# Side-chain swaps in a minibinder against a Eubacteriales helix-turn-helix protein

Target helix-turn-helix protein: MKETARGGYGIVYREIMRNPDIPPESKAIYAYLCSFAGNGDTCYPRVETMQKELCMGKQRFNKYMSILIDSGVVVREREKVGNLAGHNVYKITHRADFS

Starting binder, 87 residues: QPPNLAIRGVKRLSDNRMRGRIVDPESGEVLYEVEATAKKPENLAYKFAKALVIAIELEATGNDEDEYEEEDDDDSITVRRLAPKPQ

Modelled complex:
């Protein structure tokens, strides 16, 4: 049996979840990413999977994810392996900056 | 320092229903189960996020309710305490 279905847990910061400048949809994405990160702050969910499970189309997902990225709560990087198409790496900082 | 909470098992149960569990990060004990139902699937993430916020506020205040429910038209939020009260 593969271990891919056994989920750990992720830590969400109360400070982020209670932040009034973060829309509920962005908080849902944040909690979702945290659930994949487990004890760490890094995760690799596929965008298509997140969109499907959160019931957000591409435009809505990009809008609310960009709020997390622009505020610094999440850092998104693209990782490439040789000539293969890269994938997104999400690093969760747990800090927001809305200046 | 404000306590952090853990979230486990975020899962879409159907086109209209989503569930997650709040756990104690130290013991791993499941403290709450949150569910959201949205008549329109595009509103599901919004309702689920509100359910998570409600569970976090309930834990922060030490509220002793076994269940919180909120209904608006055909949408709903449920937060159920799964762990025994600390008394």
């Amino acid at each position: 049996m593969k271990e891919t279905a056994r989920g750990g847990y992720g830590i969400v910061y109360r400070e982020i979840m209670r932040n009034p400048d973060i829309p509920p949809e962005s908080k849902a994405i944040y909690a979702y990413l945290c659930s994949f990160a487990g004890n760490g702050d890094t995760c690799y969910p596929r965008v298509e999977t997140m969109q499907k499970e959160l019931c957000m189309g591409k435009q809505r997902f990009n809008k609310y994810m960009s709020i997390l990225i622009d505020s610094g709560v999440v850092v998104r990087e693209r990782e490439k392996v040789g000539n293969l198409a890269g994938h997104n790496v999400y690093k969760i900082t747990h800090r927001a900056d809305f200046s | 320092q404000p306590p952090n909470l853990a979230i486990r098992g975020v899962k879409r149960l159907s086109d209209n229903r989503m569930r997650g569990r709040i756990v104690d990060p130290e013991s791993g004990e499941v403290l709450y189960e949150v569910e959201a139902t949205a008549k329109k699937p595009e509103n599901l993430a919004y309702k689920f996020a509100k359910a998570l916020v409600i569970a976090i506020e309930l834990e922060a205040t030490g509220n002793d309710e076994d269940e919180y429910e909120e209904e608006d038209d055909d949408d709903s939020i449920t937060v159920r305490r799964l762990a025994p009260k600390p008394q």

The site included a target strand, Y9 to Y13, which paired with the binder's first strand. Beside it, a helical surface including target R14, M17, R18, P24 and E25 met the binder's helix. Nothing was measured here: all structures and outcomes are computed predictions. Each round was compared with the parent, the best design up to then.

## Round 1

Swapping A to D at position 45 and I to T at position 56 impaired predicted binding. In the parent's helix, A45 touched target L54, and I56 lay against target R14 and M17. The variant could not be placed reliably. Polar groups probably suited these greasy contacts poorly, though neither swap was tested alone.

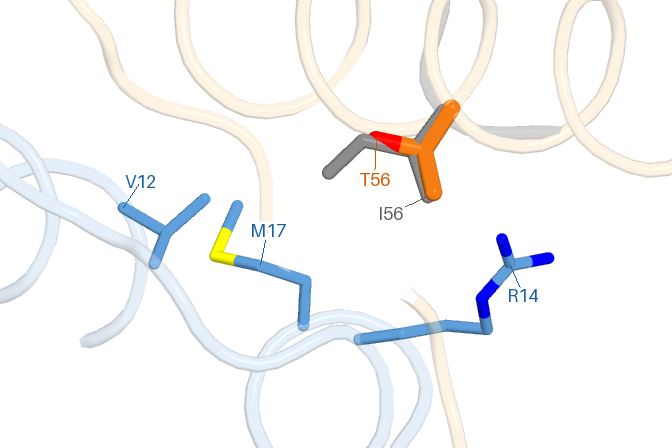
I to T at position 56, overlaid on the parent's pose, with the old side chain gray, the new one orange, and target V12, R14 and M17 blue. These views use one predicted model apiece and draw its polar contacts as dashes; a bond that most other predictions lack is treated as absent in the text.

## Round 2

The calculations indicated that L to F at position 5 with Y to V at position 46 favored complex formation, and both were kept. F5 preserved the first strand's backbone hydrogen bond to target V12 and added packing against target R14, plausibly because a ring lies well along arginine. On the helix, V46 met target P24 and E25, as tyrosine had. Binder G9 gained a backbone bond to target G8, while binder P25 lost its contacts.

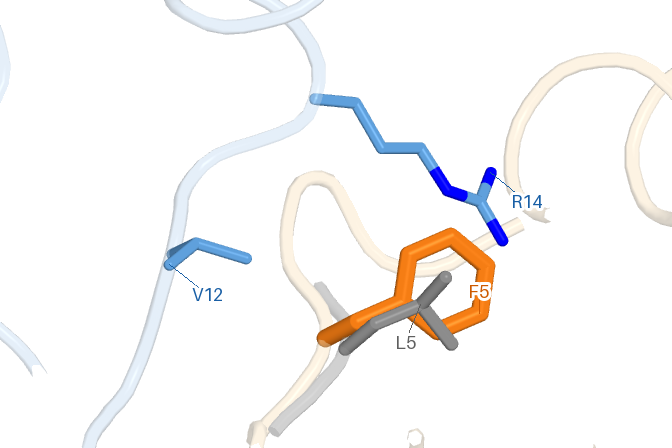
L to F at position 5, beside target V12 and R14.

## Round 3

What I to V at position 7 and G to H at position 9 produced was much weaker predicted binding. Strand residue I7 had bonded to the backbone of target G10 and nestled against target G10, V12 and A31, while loop residue G9 paired with target G8. No dependable arrangement emerged. Either lost packing or a crowded loop could explain that.

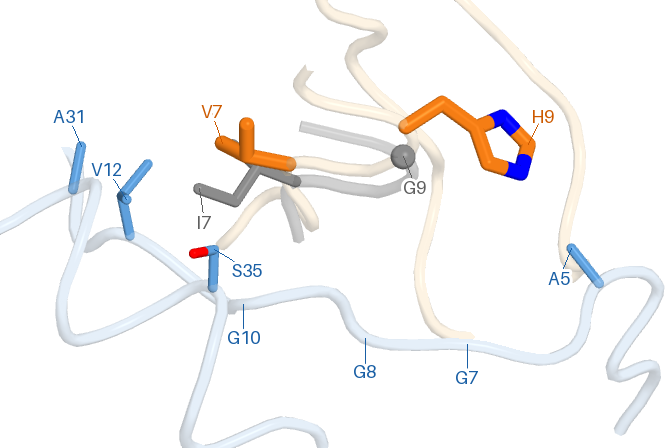
I to V at position 7 and G to H at position 9, near target G8, G10, V12 and A31.

## Round 4

Introducing I to S at position 7 lowered predicted affinity and left the docking uncertain. Serine can make the same backbone bond, so the likely loss was isoleucine's hydrophobic bulk against target V12 and A31.

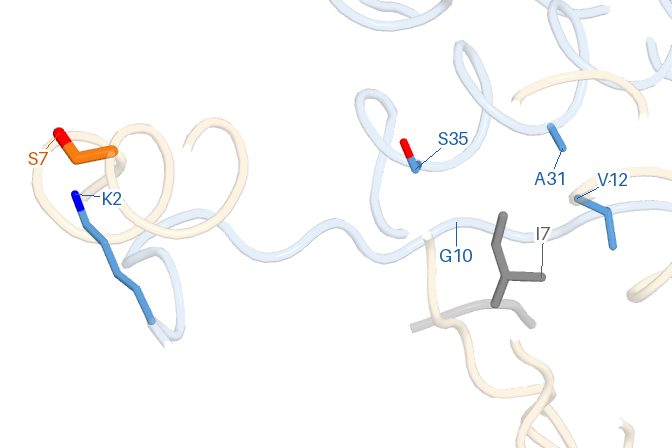
I to S at position 7, overlaid on the parent's pose near target G10, V12 and A31.

## Round 5

For I to W at position 56, the computed verdict was strongly unfavorable. Isoleucine had fitted against target R14, M17 and R18, whereas the variant found no convincing fit. Tryptophan was probably too large for the space.

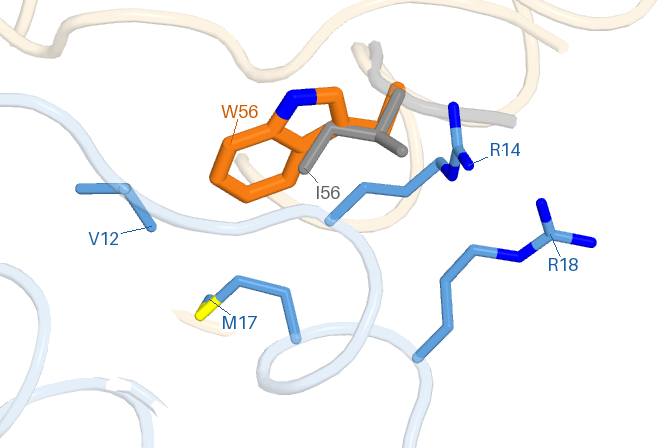
I to W at position 56, among target V12, R14, M17 and R18.

## Round 6

Swapped into the parent, A to Q at position 6 and L to I at position 52 severely impaired modelled binding. Strand residue A6 had touched target Y9, and helix residue L52 target M17. Extra length or altered branching may have disturbed those fits, but the new complex was too uncertain to tell.

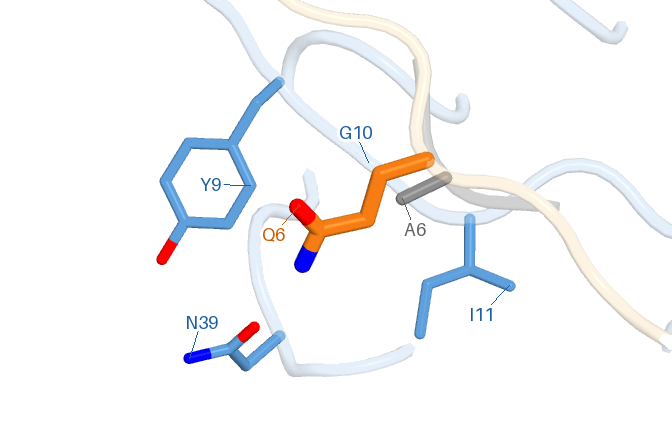
A to Q at position 6, near target Y9, G10, I11 and N39.

## Round 7

By calculation, A to W at position 6 with E to N at position 57 strongly disfavored complex formation. The swaps put a bulky ring where alanine had met target Y9 and removed the charge behind the helix's salt bridge to target R18. Either could explain why the binder's placement became unreliable.

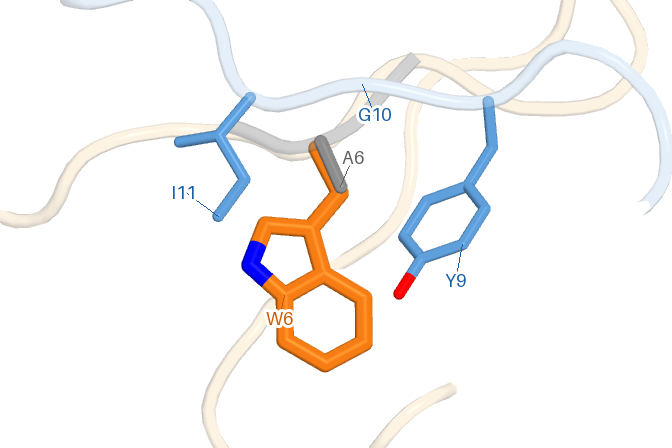
A to W at position 6, beside target Y9, G10 and I11.

## Round 8

R to Y at position 19 plus V to G at position 53 produced far weaker predicted binding, with no trustworthy docking. In the third strand, R19 had formed a salt bridge with target E3, while V53 had touched target M17. Glycine offers no side chain for packing and tends to destabilize helices, although its share of the loss was not isolated.

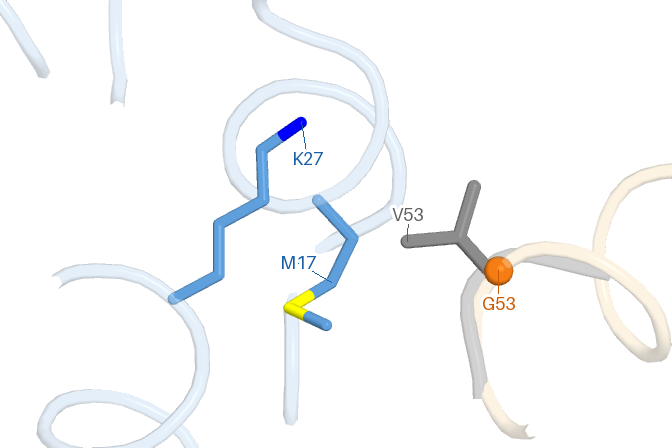
V to G at position 53, overlaid on the parent's pose near target M17 and K27.

## Round 9

Introducing L to F at position 52 and E to Y at position 57 sharply lowered expected affinity. The complex was poorly defined. Phenylalanine may have crowded target M17, and tyrosine lacked the charge to pair with target R18.

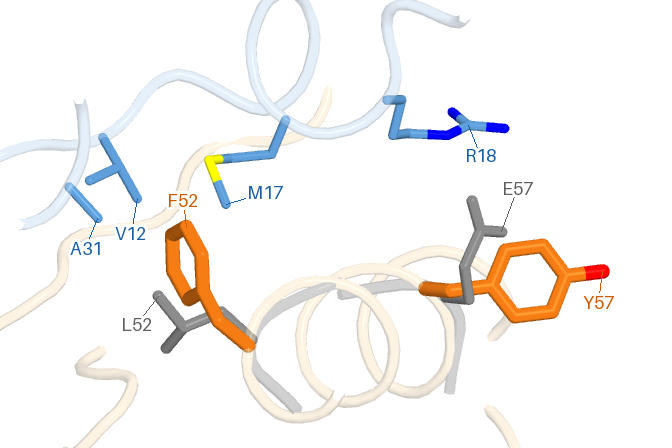
L to F at position 52 and E to Y at position 57, overlaid on the parent's pose near target M17 and R18.

## Round 10

Looking at F to W at position 5 with R to Y at position 19, the predicted verdict was unfavorable. W5 still touched target R14 but lost the backbone bond to target V12, perhaps because the larger ring shifted the strand. Y19 made no lasting contact to replace the salt bridge with target E3.

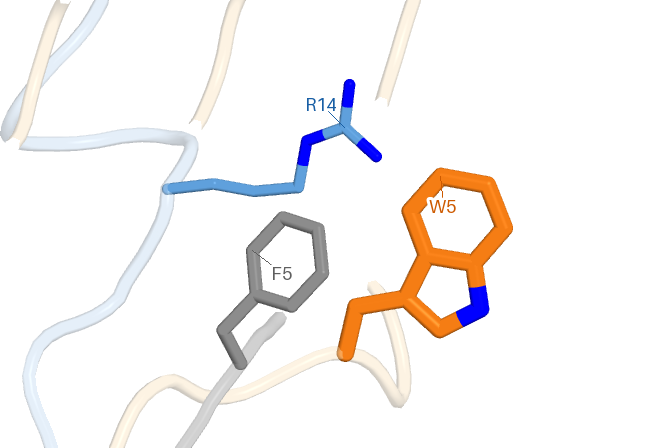
F to W at position 5 beside target R14, with the parent overlaid on the new pose.

## Round 11

Swapping P to E at position 3 and R to L at position 17 greatly boosted predicted binding, giving a new parent. Binder loop position 3 kept its backbone bond to target R14, third-strand position 17 had no persistent target contact before or after, and binder P41 lost its packing with target C55. These contacts did not explain the gain, though a negative charge near target R14 may have helped.

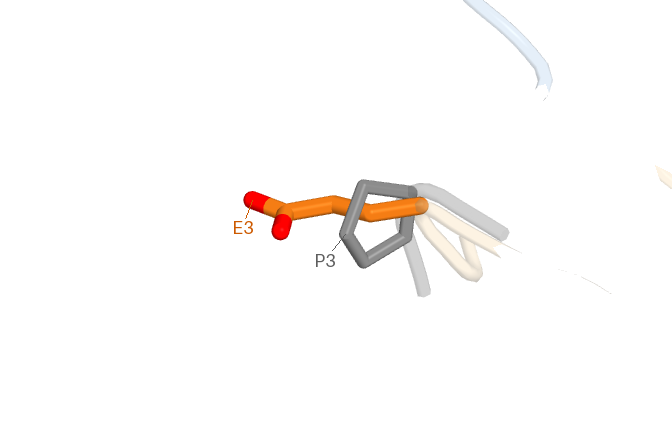
P to E at position 3, with no target residue close enough to draw.

## Round 12

The calculations indicated that N to I at position 4 favored complex formation, so it was carried forward. Both side chains lay against target I11 and Y13, but isoleucine is hydrophobic and favors strands, which probably suited this spot. Elsewhere, binder F5, R8 and V10 picked up packing with target R14, G8 and Y32, respectively. Binder G9 lost its backbone bond, and the helix lost touch with target L54 and K27.

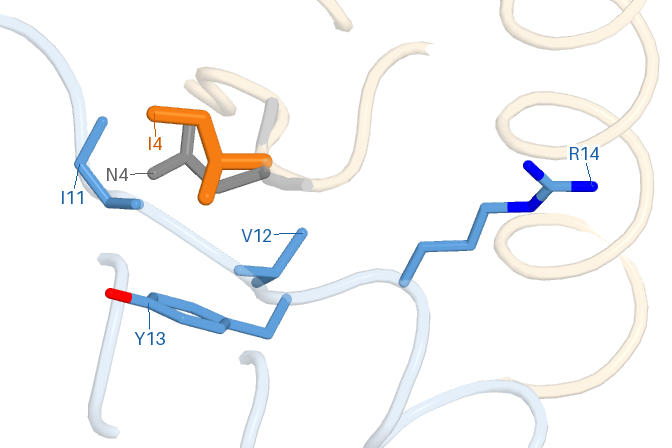
N to I at position 4, alongside target I11 and Y13.

## Round 13

What L to V at position 52 produced was much weaker modelled binding. Valine still reached target M17, but binder I7 lost its packing with target G10 and A31, and binder Q1 its hydrogen bond to target R14. Leucine's shape may have helped seat the neighboring strand, which would also fit the rounds involving isoleucine and phenylalanine here.

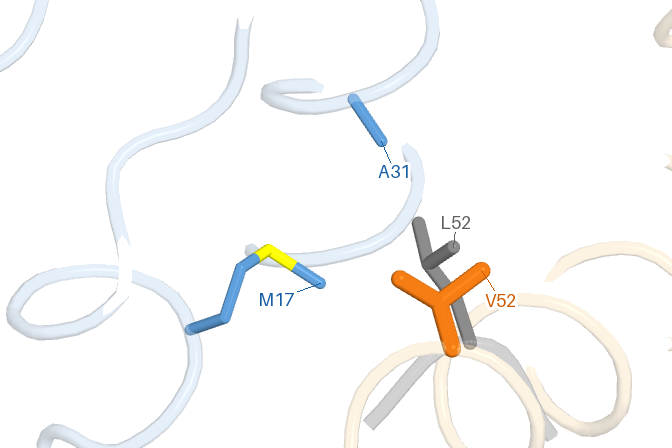
L to V at position 52, near target M17 and A31.

## Round 14

Introducing K to S at position 11 and E to A at position 57 greatly lowered predicted affinity. Second-strand K11 had only grazed target E53, and serine made no stable contact. E57 had formed salt bridges with target R14 and R18, whereas alanine merely brushed R18. Lost charge pairing seemed the likelier cause, though binder I7 also lost packing.

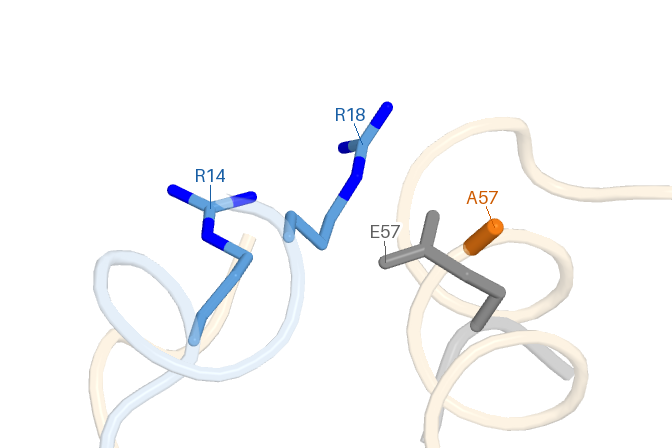
E to A at position 57, facing target R14 and R18.

## Round 15

For E to L at position 3 with E to N at position 42, the computed verdict was strongly unfavorable. Loop position 3 and helix position 42 kept their backbone bonds to target R14 and R60, respectively, while smaller contacts shifted elsewhere. Each swap removed a negative charge near an arginine, so weaker electrostatic attraction was a plausible cause.

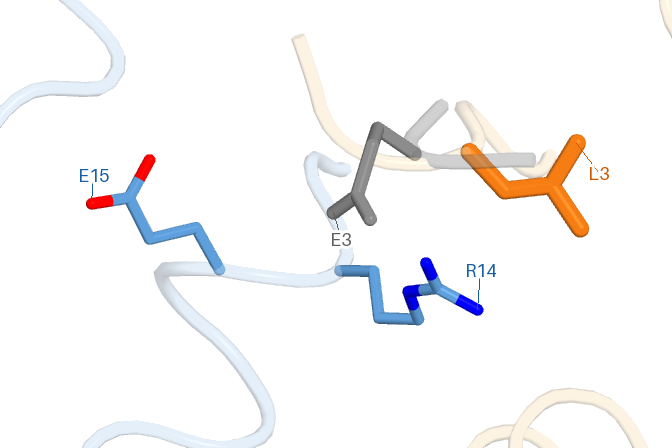
E to L at position 3, near target R14 and E15.

## Round 16

Swapped into the parent, V to I at position 10 and V to K at position 46 boosted predicted binding, and both were kept. In the binder's loop, I10 retained target Y32 and traded target S35 for the more hydrophobic A31. K46 still lay against target P24 and E25, where its charge may have helped, although no salt bridge appeared. Binder E3 also gained packing against target R14.

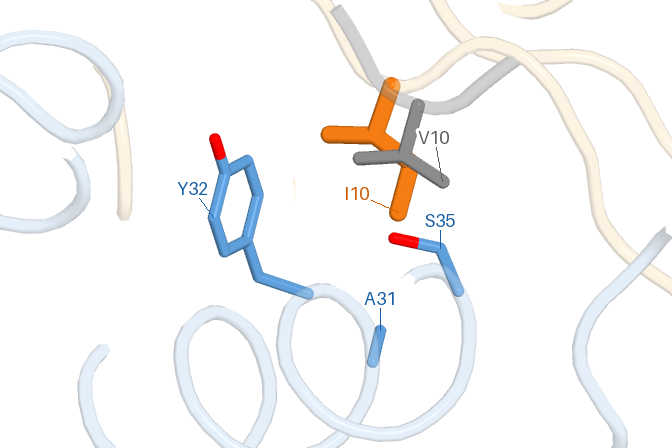
V to I at position 10, beside target A31, Y32 and S35.

## What the predictions favor

The best design came from round 16 and was predicted to bind far better than the start. It carried E3, I4, F5, I10, L17 and K46 in a confidently modelled complex.

Final sequence: QPEIFAIRGIKRLSDNLMRGRIVDPESGEVLYEVEATAKKPENLAKKFAKALVIAIELEATGNDEDEYEEEDDDDSITVRRLAPKPQ

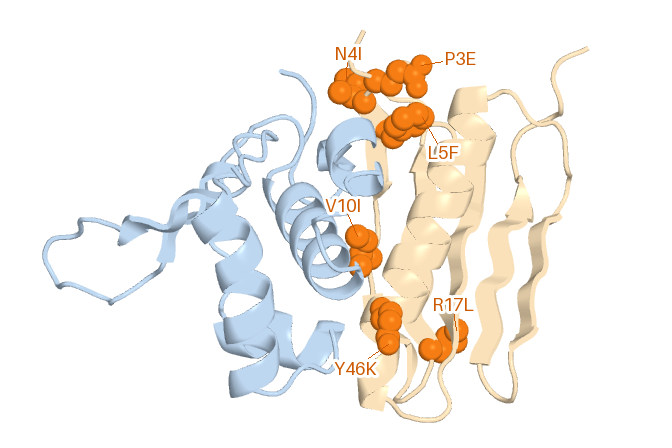
The final complex, with the target pale blue, the binder pale orange and side chains that differ from the start as orange spheres.

The predictions favor a binder strand paired with target G10 and V12 and lined with well-fitted hydrophobic side chains. That means isoleucine at position 4 against target I11 and Y13, and at position 7 against target V12 and A31. Paired swaps also support phenylalanine at 5, small residues at 6 and 9, and isoleucine at 10.

On the binder's helix, they favor medium aliphatic residues around target M17: leucine at 52, isoleucine at 56 and, less certainly, valine at 53. Position 46 appears more tolerant. Glutamates at binder positions 3 and 57 suit the target's arginines, with both forming salt bridges to R14 in the final model and E57 also reaching R18.

The predictions argue against removing those charges, putting a small polar residue at 7, shortening 52, or forcing aromatic rings in beside target M17.